# Fitting a two-helix minibinder to a PadR family regulator

The surface covered by the binder was a patch of helices and neighbouring loops, with a little strand at one edge, on a PadR family transcriptional regulator from Hyphomicrobiales. It mixed aromatic rings and exposed backbone with charged side chains.

Target sequence: MFDPGALRLVVLGLIAEEPRHGYDVIKALEARFQGAYSPSAGAIYPMLQMMEETDLVTSTTTGNKRLYTITDQGLAYLDENRAELDKINGQLDSASGEIHNAALGEEMHALSFALRSKLRSGSLTAEKAEELRNILKRVRREIEDL

Starting binder, 67 residues: SKEEERKRLEEELYKDEKQFKRHVEEIKAFYLGKGLIKSYKEAYLDIKDGFEFNKAIIEAKLKELDQ

Predicted starting complex, target first:
């Protein structure tokens, strides 16, 4: 059985990646765990309601469906718990066989979070975006030379 | 092969339908057991719409294999 606090962090992280409907969260969790965990709709939908009540996410309704989007408070909550979330995601990657090293998985998720935060901030000038591009090119080349 | 892909798609459809029914029973147990009818209806429609969308995609792929 998955720890409720850890599950909440993973769910909030999924919504931070992109806005999602409740069913999309369930499908994303199922894909993330590759059948090792089958999330309960009876747990996920109340969790989303609680996260909205505590302003970690907000929702808009189109037709009869709610689309959940992370708030600034939700992003701050993720940042405060980023190390724990990255560890959980690294453990999930290791268990799935995609990455054979949990510590490497943790570092990859930390890097991904840093990139998304920088791109999301809207603070990148053309100069800084080119600098970031060059950093990424260098990292890619160094990885290929291993 | 087309036959291997057809079998995979049919198995996915069967699995998705079983999961849909399970999800509906879970929200019934949680929401209707507590008298939270509005929350049940919202969750049900979200689950049903997602299931039907995925089903339509799989059925379209199966139809392409028959051509």
């Amino acid at each position: 059985m998955f720890d409720p606090g850890a599950l909440r962090l993973v769910v909030l992280g999924l919504i931070a990646e992109e806005p999602r409907h409740g069913y999309d969260v369930i499908k994303a969790l199922e894909a993330r765990f590759q059948g090792a965990y089958s999330p309960s709709a009876g747990a996920i939908y109340p969790m989303l309601q609680m996260m909205e009540e505590t302003d970690l996410v907000t929702s808009t309704t189109t037709g009869n469906k709610r689309l959940y989007t992370i708030t600034d408070q939700g992003l701050a909550y993720l940042d405060e718990n980023r190390a724990e979330l990255d560890k959980i995601n690294g453990q999930l990657d290791s268990a799935s066989g995609e990455i054979h090293n949990a510590a490497l998985g943790e570092e990859m998720h930390a890097l991904s979070f840093a990139l998304r935060s920088k791109l999301r901030s809207g603070s990148l000038t053309a100069e800084k975006a080119e600098e970031l591009r060059n950093i990424l090119k260098r990292v890619r080349r160094e990885i290929e030379d291993l | 092969s087309k036959e291997e892909e057809r079998k995979r798609l049919e198995e996915e459809l069967y699995k998705d339908e079983k999961q849909f029914k399970r999800h509906v029973e879970e929200i019934k147990a949680f929401y209707l057991g507590k008298g939270l009818i509005k929350s049940y209806k919202e969750a049900y429609l979200d689950i049903k719409d997602g299931f039907e969308f995925n089903k339509a995609i799989i059925e379209a792929k199966l139809k392409e294999l028959d051509q």

Every structure and every effect on binding described here came from a computer model, with nothing measured. A script chose the swaps, all in the binder, and applied them to the best design so far, which we will call the parent.

## 1. Phe30→Arg

With Phe30→Arg in the first helix, the variant was predicted to bind about as tightly as the parent. Phenylalanine had rested on the target's Pro46, and arginine reached both Pro46 and Gly42, its long stem perhaps standing in for the ring. The parent stayed.

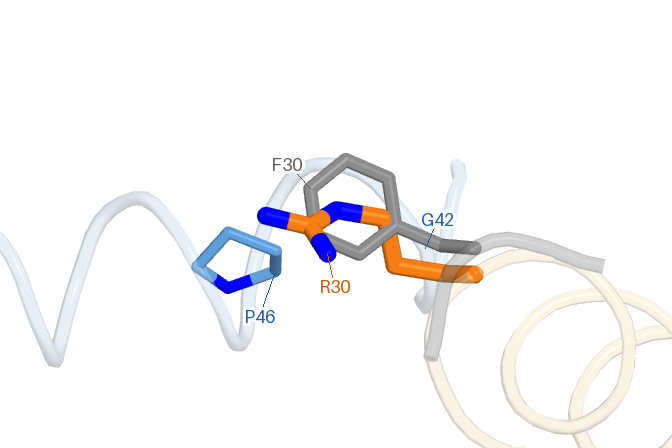
Phe30→Arg, with the old side chain in gray, the new one in orange and the target's Gly42 and Pro46 in blue. In every panel, a dashed line is a polar contact in that particular model; a bond that most other predictions lack is treated as absent in the text.

## 2. Asn54→Asp

Asn54→Asp, in the second helix, was predicted to bind more tightly. Asparagine had only grazed the target's Tyr23 and Lys27, whereas aspartate formed a salt bridge with Lys27. Adding a complementary charge at almost the same size probably explained the gain, although first-helix contacts also rearranged. This variant became the parent.

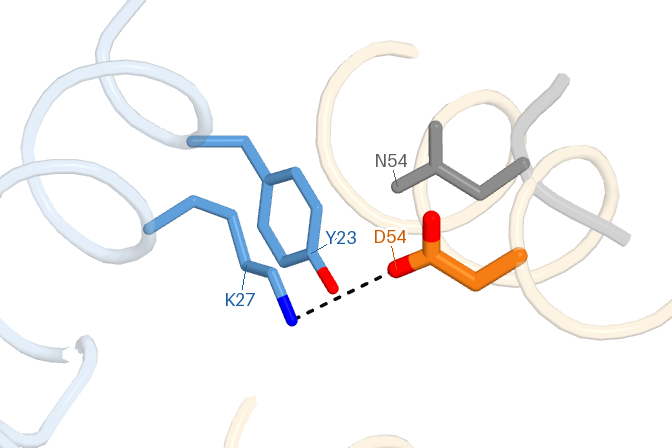
Asn54→Asp beside the target's Tyr23 and Lys27.

## 3. Phe20→Tyr and Gly33→Glu

Together, Phe20→Tyr and Gly33→Glu gave a variant predicted to bind much more weakly. Neither first-helix position touched the target steadily, before or after. Some neighbouring contacts changed, but they offered no clear explanation. We kept the parent.

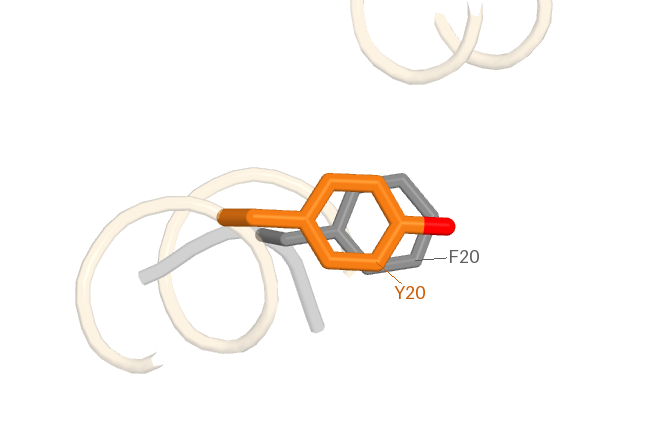
Phe20→Tyr, with no target residue near enough to be drawn.

## 4. Gln19→Arg and Phe51→Tyr

Gln19→Arg with Phe51→Tyr left predicted binding essentially unchanged. Glutamine's hydrogen bonds to the target's Glu30 and Ser38 gave way to salt bridges with Glu30 and Glu106, while either ring at 51 merely brushed the target's Tyr23. The pose shifted and other contacts were lost, possibly offsetting the new bridges. Neither swap was retained.

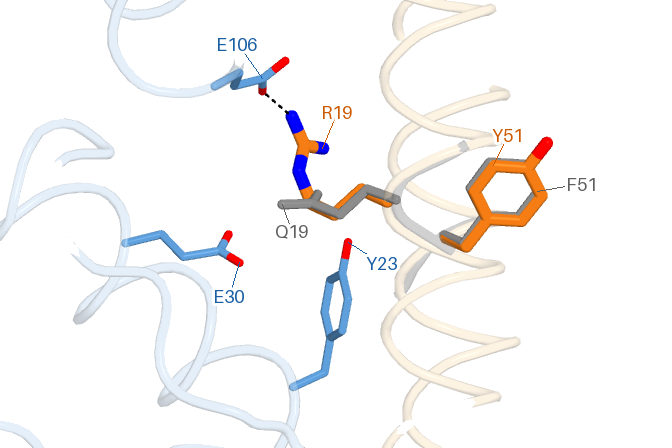
Gln19→Arg and Phe51→Tyr with the target's Tyr23, Glu30 and Glu106, the parent overlaid on the new pose.

## 5. Phe30→Asp and Gly50→Lys

The variant carrying Phe30→Asp and Gly50→Lys was predicted to bind far more weakly, and the model could not place it reliably. In the parent, Phe30 lay against the target's Pro46 and Gln49, and Gly50 skimmed its Tyr23. An acid beside proline or a long chain in glycine's place could have been responsible. Both were dropped.

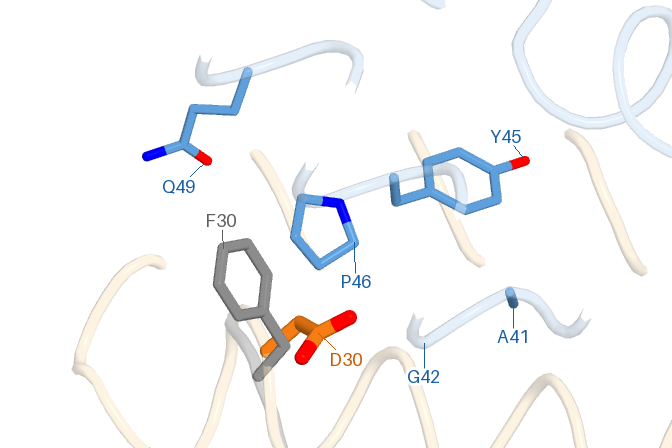
Phe30→Asp overlaid on the parent's pose, near the target's Gly42, Pro46 and Gln49.

## 6. Ser39→Ile

Ser39→Ile alone was predicted to bind much more weakly, with no dependable pose. Serine, early in the second helix, had made only glancing contact with the target's Arg66, which hardly explained so large a loss. Such serines often cap a helix, something isoleucine cannot do, but that remained a guess. Serine stayed.

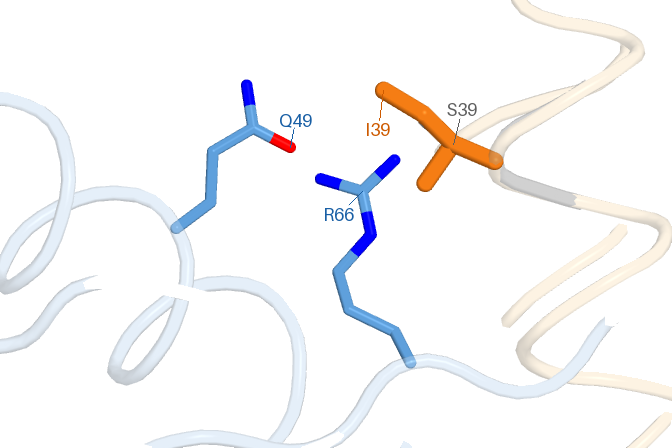
Ser39→Ile overlaid on the parent's pose, near the target's Gln49 and Arg66.

## 7. Ala43→Arg

After Ala43→Arg, the binder was expected to bind far more weakly. Arginine still leaned on the target's Tyr45, as alanine had, but brought a positive charge close to the target's Arg66. Repulsion, perhaps with crowding, was the likely cost, and the swap was discarded.

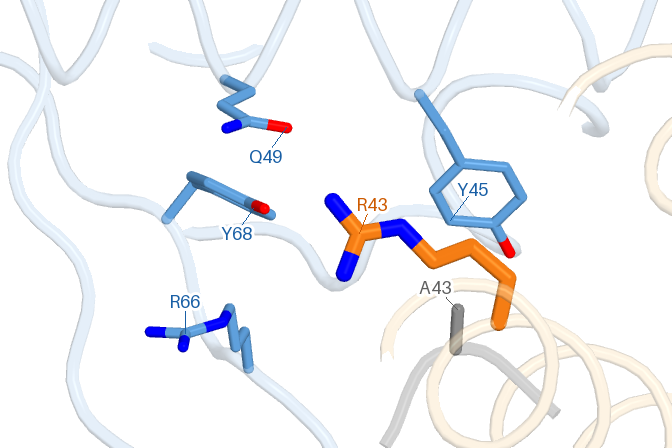
Ala43→Arg among the target's Tyr45, Gln49, Arg66 and Tyr68.

## 8. Ile47→Met

Ile47→Met was predicted to bind more weakly. Both side chains nestled against the target's Tyr23 and Tyr45, so the partners alone did not account for it. Isoleucine's particular shape may have fitted the two rings better than flexible methionine did. The parent stood.

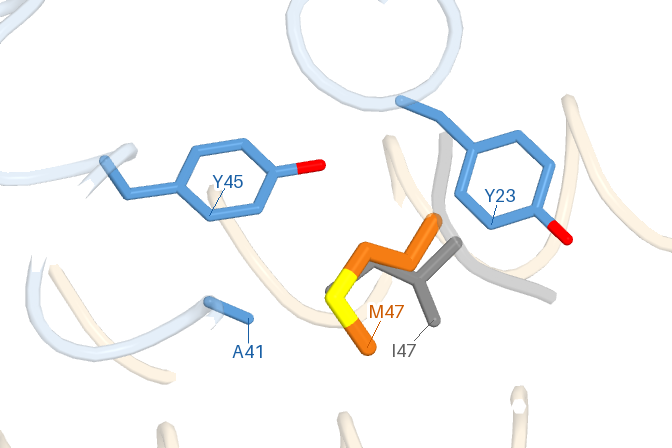
Ile47→Met with the target's Tyr23, Ala41 and Tyr45.

## 9. His23→Glu and Asp46→Asn

Combining His23→Glu with Asp46→Asn gave a variant predicted to bind much more weakly, its placement uncertain. His23 had touched the target's Ser40 and Ala41, hydrogen-bonding to the latter's backbone. Asp46 had hydrogen-bonded to the target's Tyr45 and the backbone of Gly22 and Tyr23. Asparagine lacks the charge that strengthens such bonds, but the blame could not be divided, and neither swap was kept.

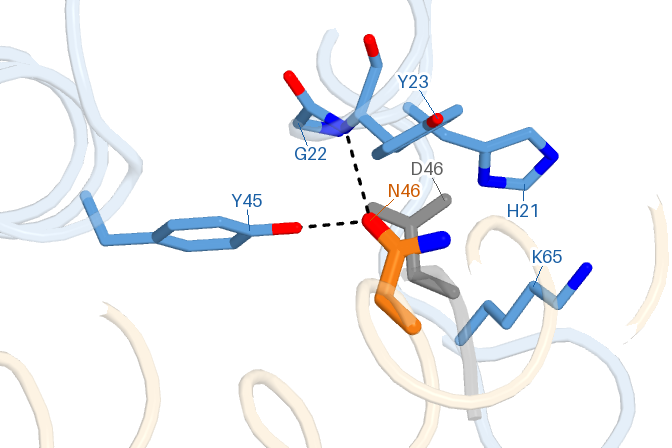
Asp46→Asn beside the target's Gly22, Tyr23 and Tyr45.

## 10. Ser39→Gly and Ala43→Val

With Ser39→Gly and Ala43→Val, the model had the variant binding more weakly. Glycine lost serine's faint contact with the target's Arg66, while valine remained on the target's Tyr45. A looser helix start or extra bulk against the ring might have mattered. The parent carried on.

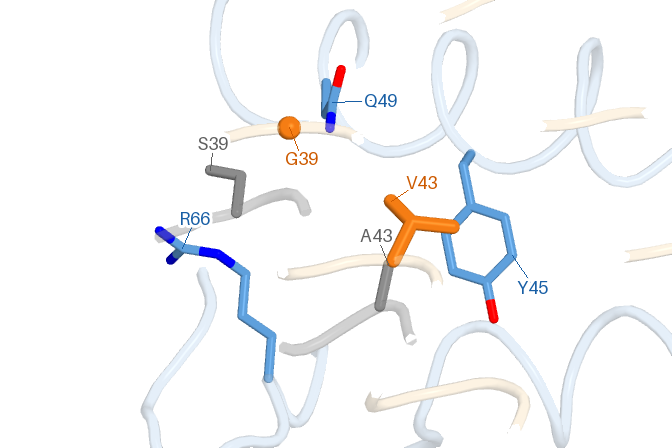
Ser39→Gly and Ala43→Val near the target's Tyr45, Gln49 and Arg66.

## 11. Phe30→Ala and Asp49→Ala

Phe30→Ala plus Asp49→Ala was predicted to bind about as well as the parent. Ala30 touched the target's Gly42 instead of Pro46 and Gln49, and Ala49 met the target's Lys65 without the former salt bridge. The pose shifted, and new packing by the binder's Ile27 and Tyr31 may have compensated. The swaps were not adopted.

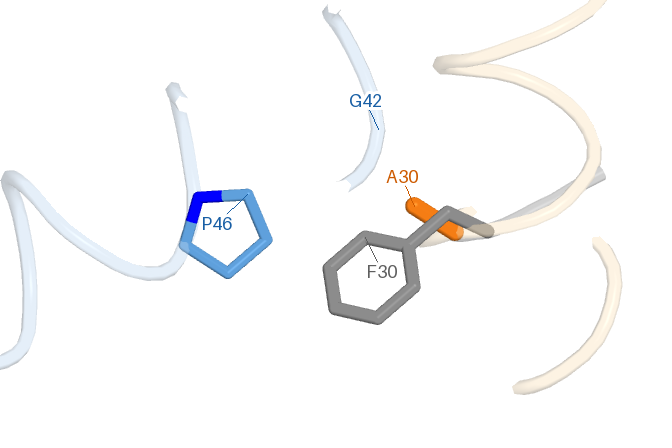
Phe30→Ala with the target's Gly42 and Pro46, the parent overlaid on the new pose.

## 12. Lys41→Arg and Glu42→Asn

The pair Lys41→Arg and Glu42→Asn was predicted to bind more weakly. Lys41 had scarcely reached the target's Asn64, but Glu42 had hydrogen-bonded to the target's Thr61 and formed a salt bridge with its Arg66. Neither replacement held a steady contact. The lost glutamate seemed the likelier cause, though it was not tested alone. We kept the parent.

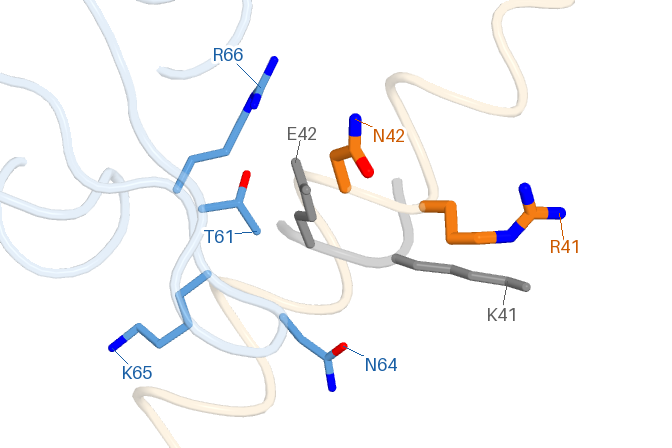
Lys41→Arg and Glu42→Asn near the target's Thr61, Asn64 and Arg66.

## 13. Asp46→Met

Asp46→Met was predicted to bind far more weakly, and no trustworthy pose emerged. Methionine could not reproduce aspartate's hydrogen bonds to the target's Tyr45 and the backbone of Gly22 and Tyr23. This single swap suggested that the small, charged acceptor anchored the second helix. Aspartate stayed.

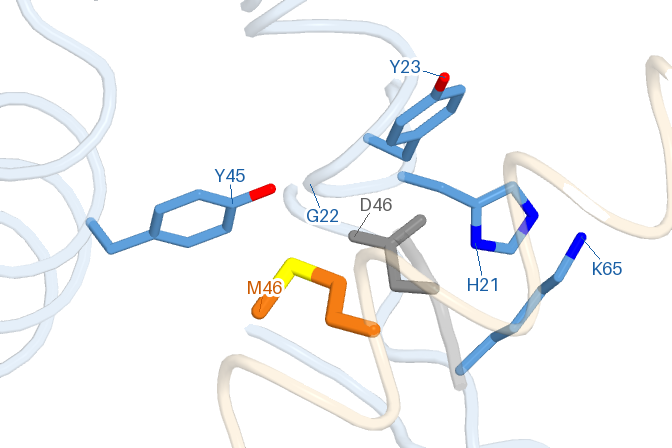
Asp46→Met beside the target's Gly22, Tyr23 and Tyr45.

## 14. Gln19→Arg and His23→Leu

Gln19→Arg with His23→Leu was predicted to bind more tightly. Arginine replaced glutamine's hydrogen bonds with a salt bridge to the target's Glu30 and lay along its Tyr23 and Lys27. Leucine gave up histidine's backbone hydrogen bond but settled against the target's Tyr23, Ile26 and Ala41, a largely nonpolar patch. The binder's Arg22 also paired with Glu30. Neither swap had been tried alone, so the credit went to the pair, and this variant became the parent.

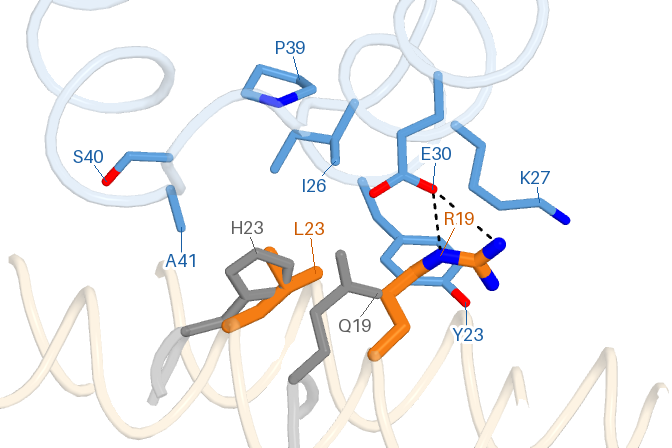
Gln19→Arg and His23→Leu with the target's Tyr23, Ile26, Lys27, Glu30 and Ala41.

## 15. Phe30→Ile and Tyr31→Val

With Phe30→Ile and Tyr31→Val, the variant was expected to bind much more weakly. Position 30 kept the target's Gly42 but lost Pro46, and valine fell short of the target's Tyr45 and Pro46, which tyrosine had covered. Earlier tolerance at 30 pointed toward Tyr31, although losing both rings may have been the problem. The parent remained.

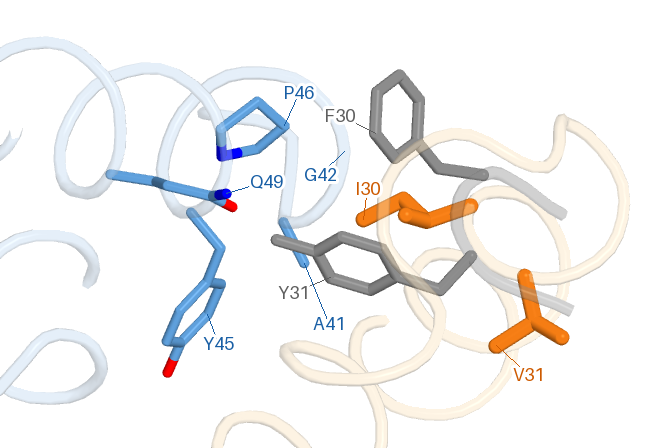
Phe30→Ile and Tyr31→Val near the target's Gly42, Tyr45 and Pro46.

## 16. Phe30→Ser and Ile47→Leu

Phe30→Ser alongside Ile47→Leu was predicted to bind more weakly. Serine traded contact with the target's Pro46 for a hydrogen bond to the Gly42 backbone. Leucine touched the same two target tyrosines as isoleucine, though with different branching. Either swap might have loosened the fit, and both were set aside.

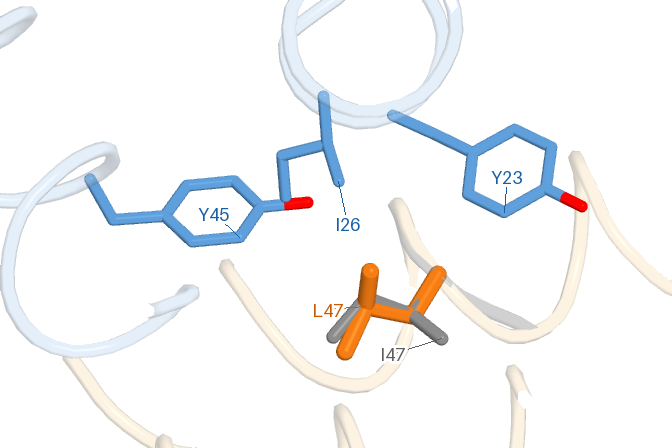
Ile47→Leu with the target's Tyr23, Ile26 and Tyr45, the parent overlaid on the new pose.

## 17. Ile47→Thr

Ile47→Thr gave a variant predicted to bind more weakly. Threonine stayed against the target's Tyr23 but exchanged packing on Tyr45 for a hydrogen bond, and the binder's Asp54 lost its bond to Tyr23. A smaller, polar group apparently filled this aromatic site less well. Isoleucine was retained.

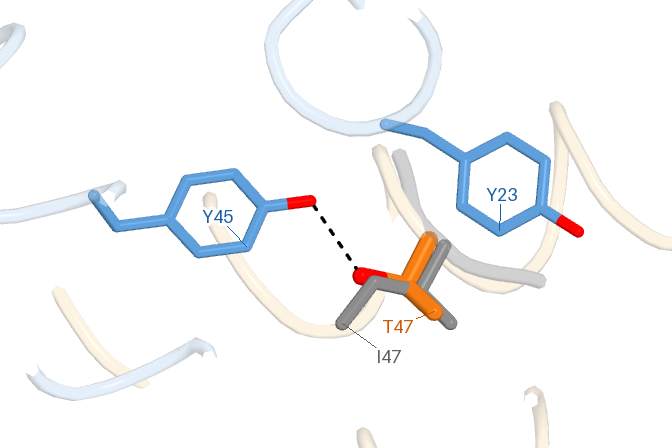
Ile47→Thr beside the target's Tyr23 and Tyr45.

## 18. Glu26→Met

Glu26→Met, in the first helix, was predicted to bind far more weakly. Glutamate had rested on the target's Ser40 and hydrogen-bonded to the backbone of Ala41. Methionine touched both residues but lacked that bond, suggesting that nonpolar contact was no substitute here. The parent stayed.

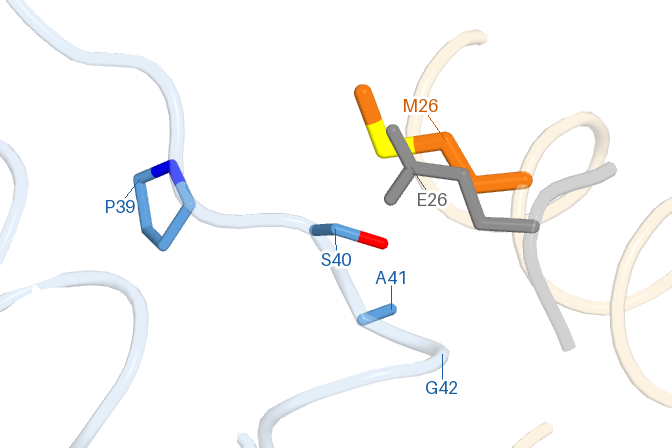
Glu26→Met beside the target's Pro39, Ser40, Ala41 and Gly42.

## The resulting design

The best design was variant 14, carrying Gln19→Arg, His23→Leu and Asn54→Asp. It was predicted to bind much more tightly than the starting binder, with a confidently modelled interface.

Final binder: SKEEERKRLEEELYKDEKRFKRLVEEIKAFYLGKGLIKSYKEAYLDIKDGFEFDKAIIEAKLKELDQ

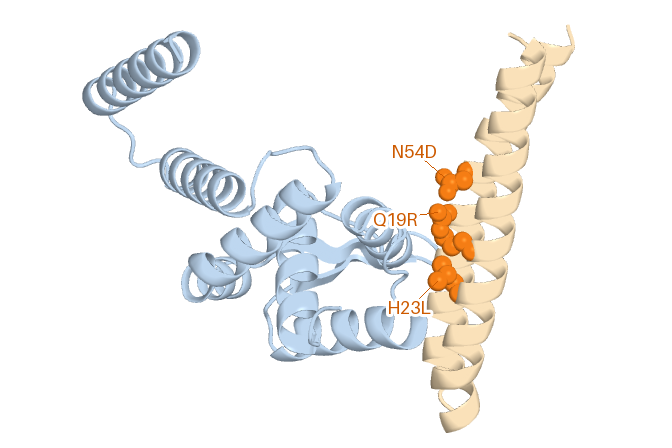
The final complex, with the target in pale blue, the binder in pale orange and the changed side chains as orange spheres.

## What this target wanted

The predictions favored acids where the target exposed its backbone: the binder's Asp46 at the target's Tyr23, and Glu26 at its Ala41. Methionine was costly at both.

They also favored a nonpolar core around the target's Tyr23 and Tyr45, supplied by the binder's Leu23, Ile27, Tyr31, Ala43 and Ile47. Shape seemed to matter, since every variant replacing Ile47 or enlarging Ala43 fared worse.

Around that core, the model preferred complementary charges: the binder's Asp54 against the target's Lys27, Glu42 against Arg66, and Arg19 and Arg22 against Glu30, with Arg19 bringing a gain only alongside Leu23. Binder positions 30 and 49 looked more forgiving. The predictions argued against placing a positive charge near the target's Arg66, removing both rings that covered its Pro46, or assuming that a lightly engaged binder residue such as Ser39 was free to change.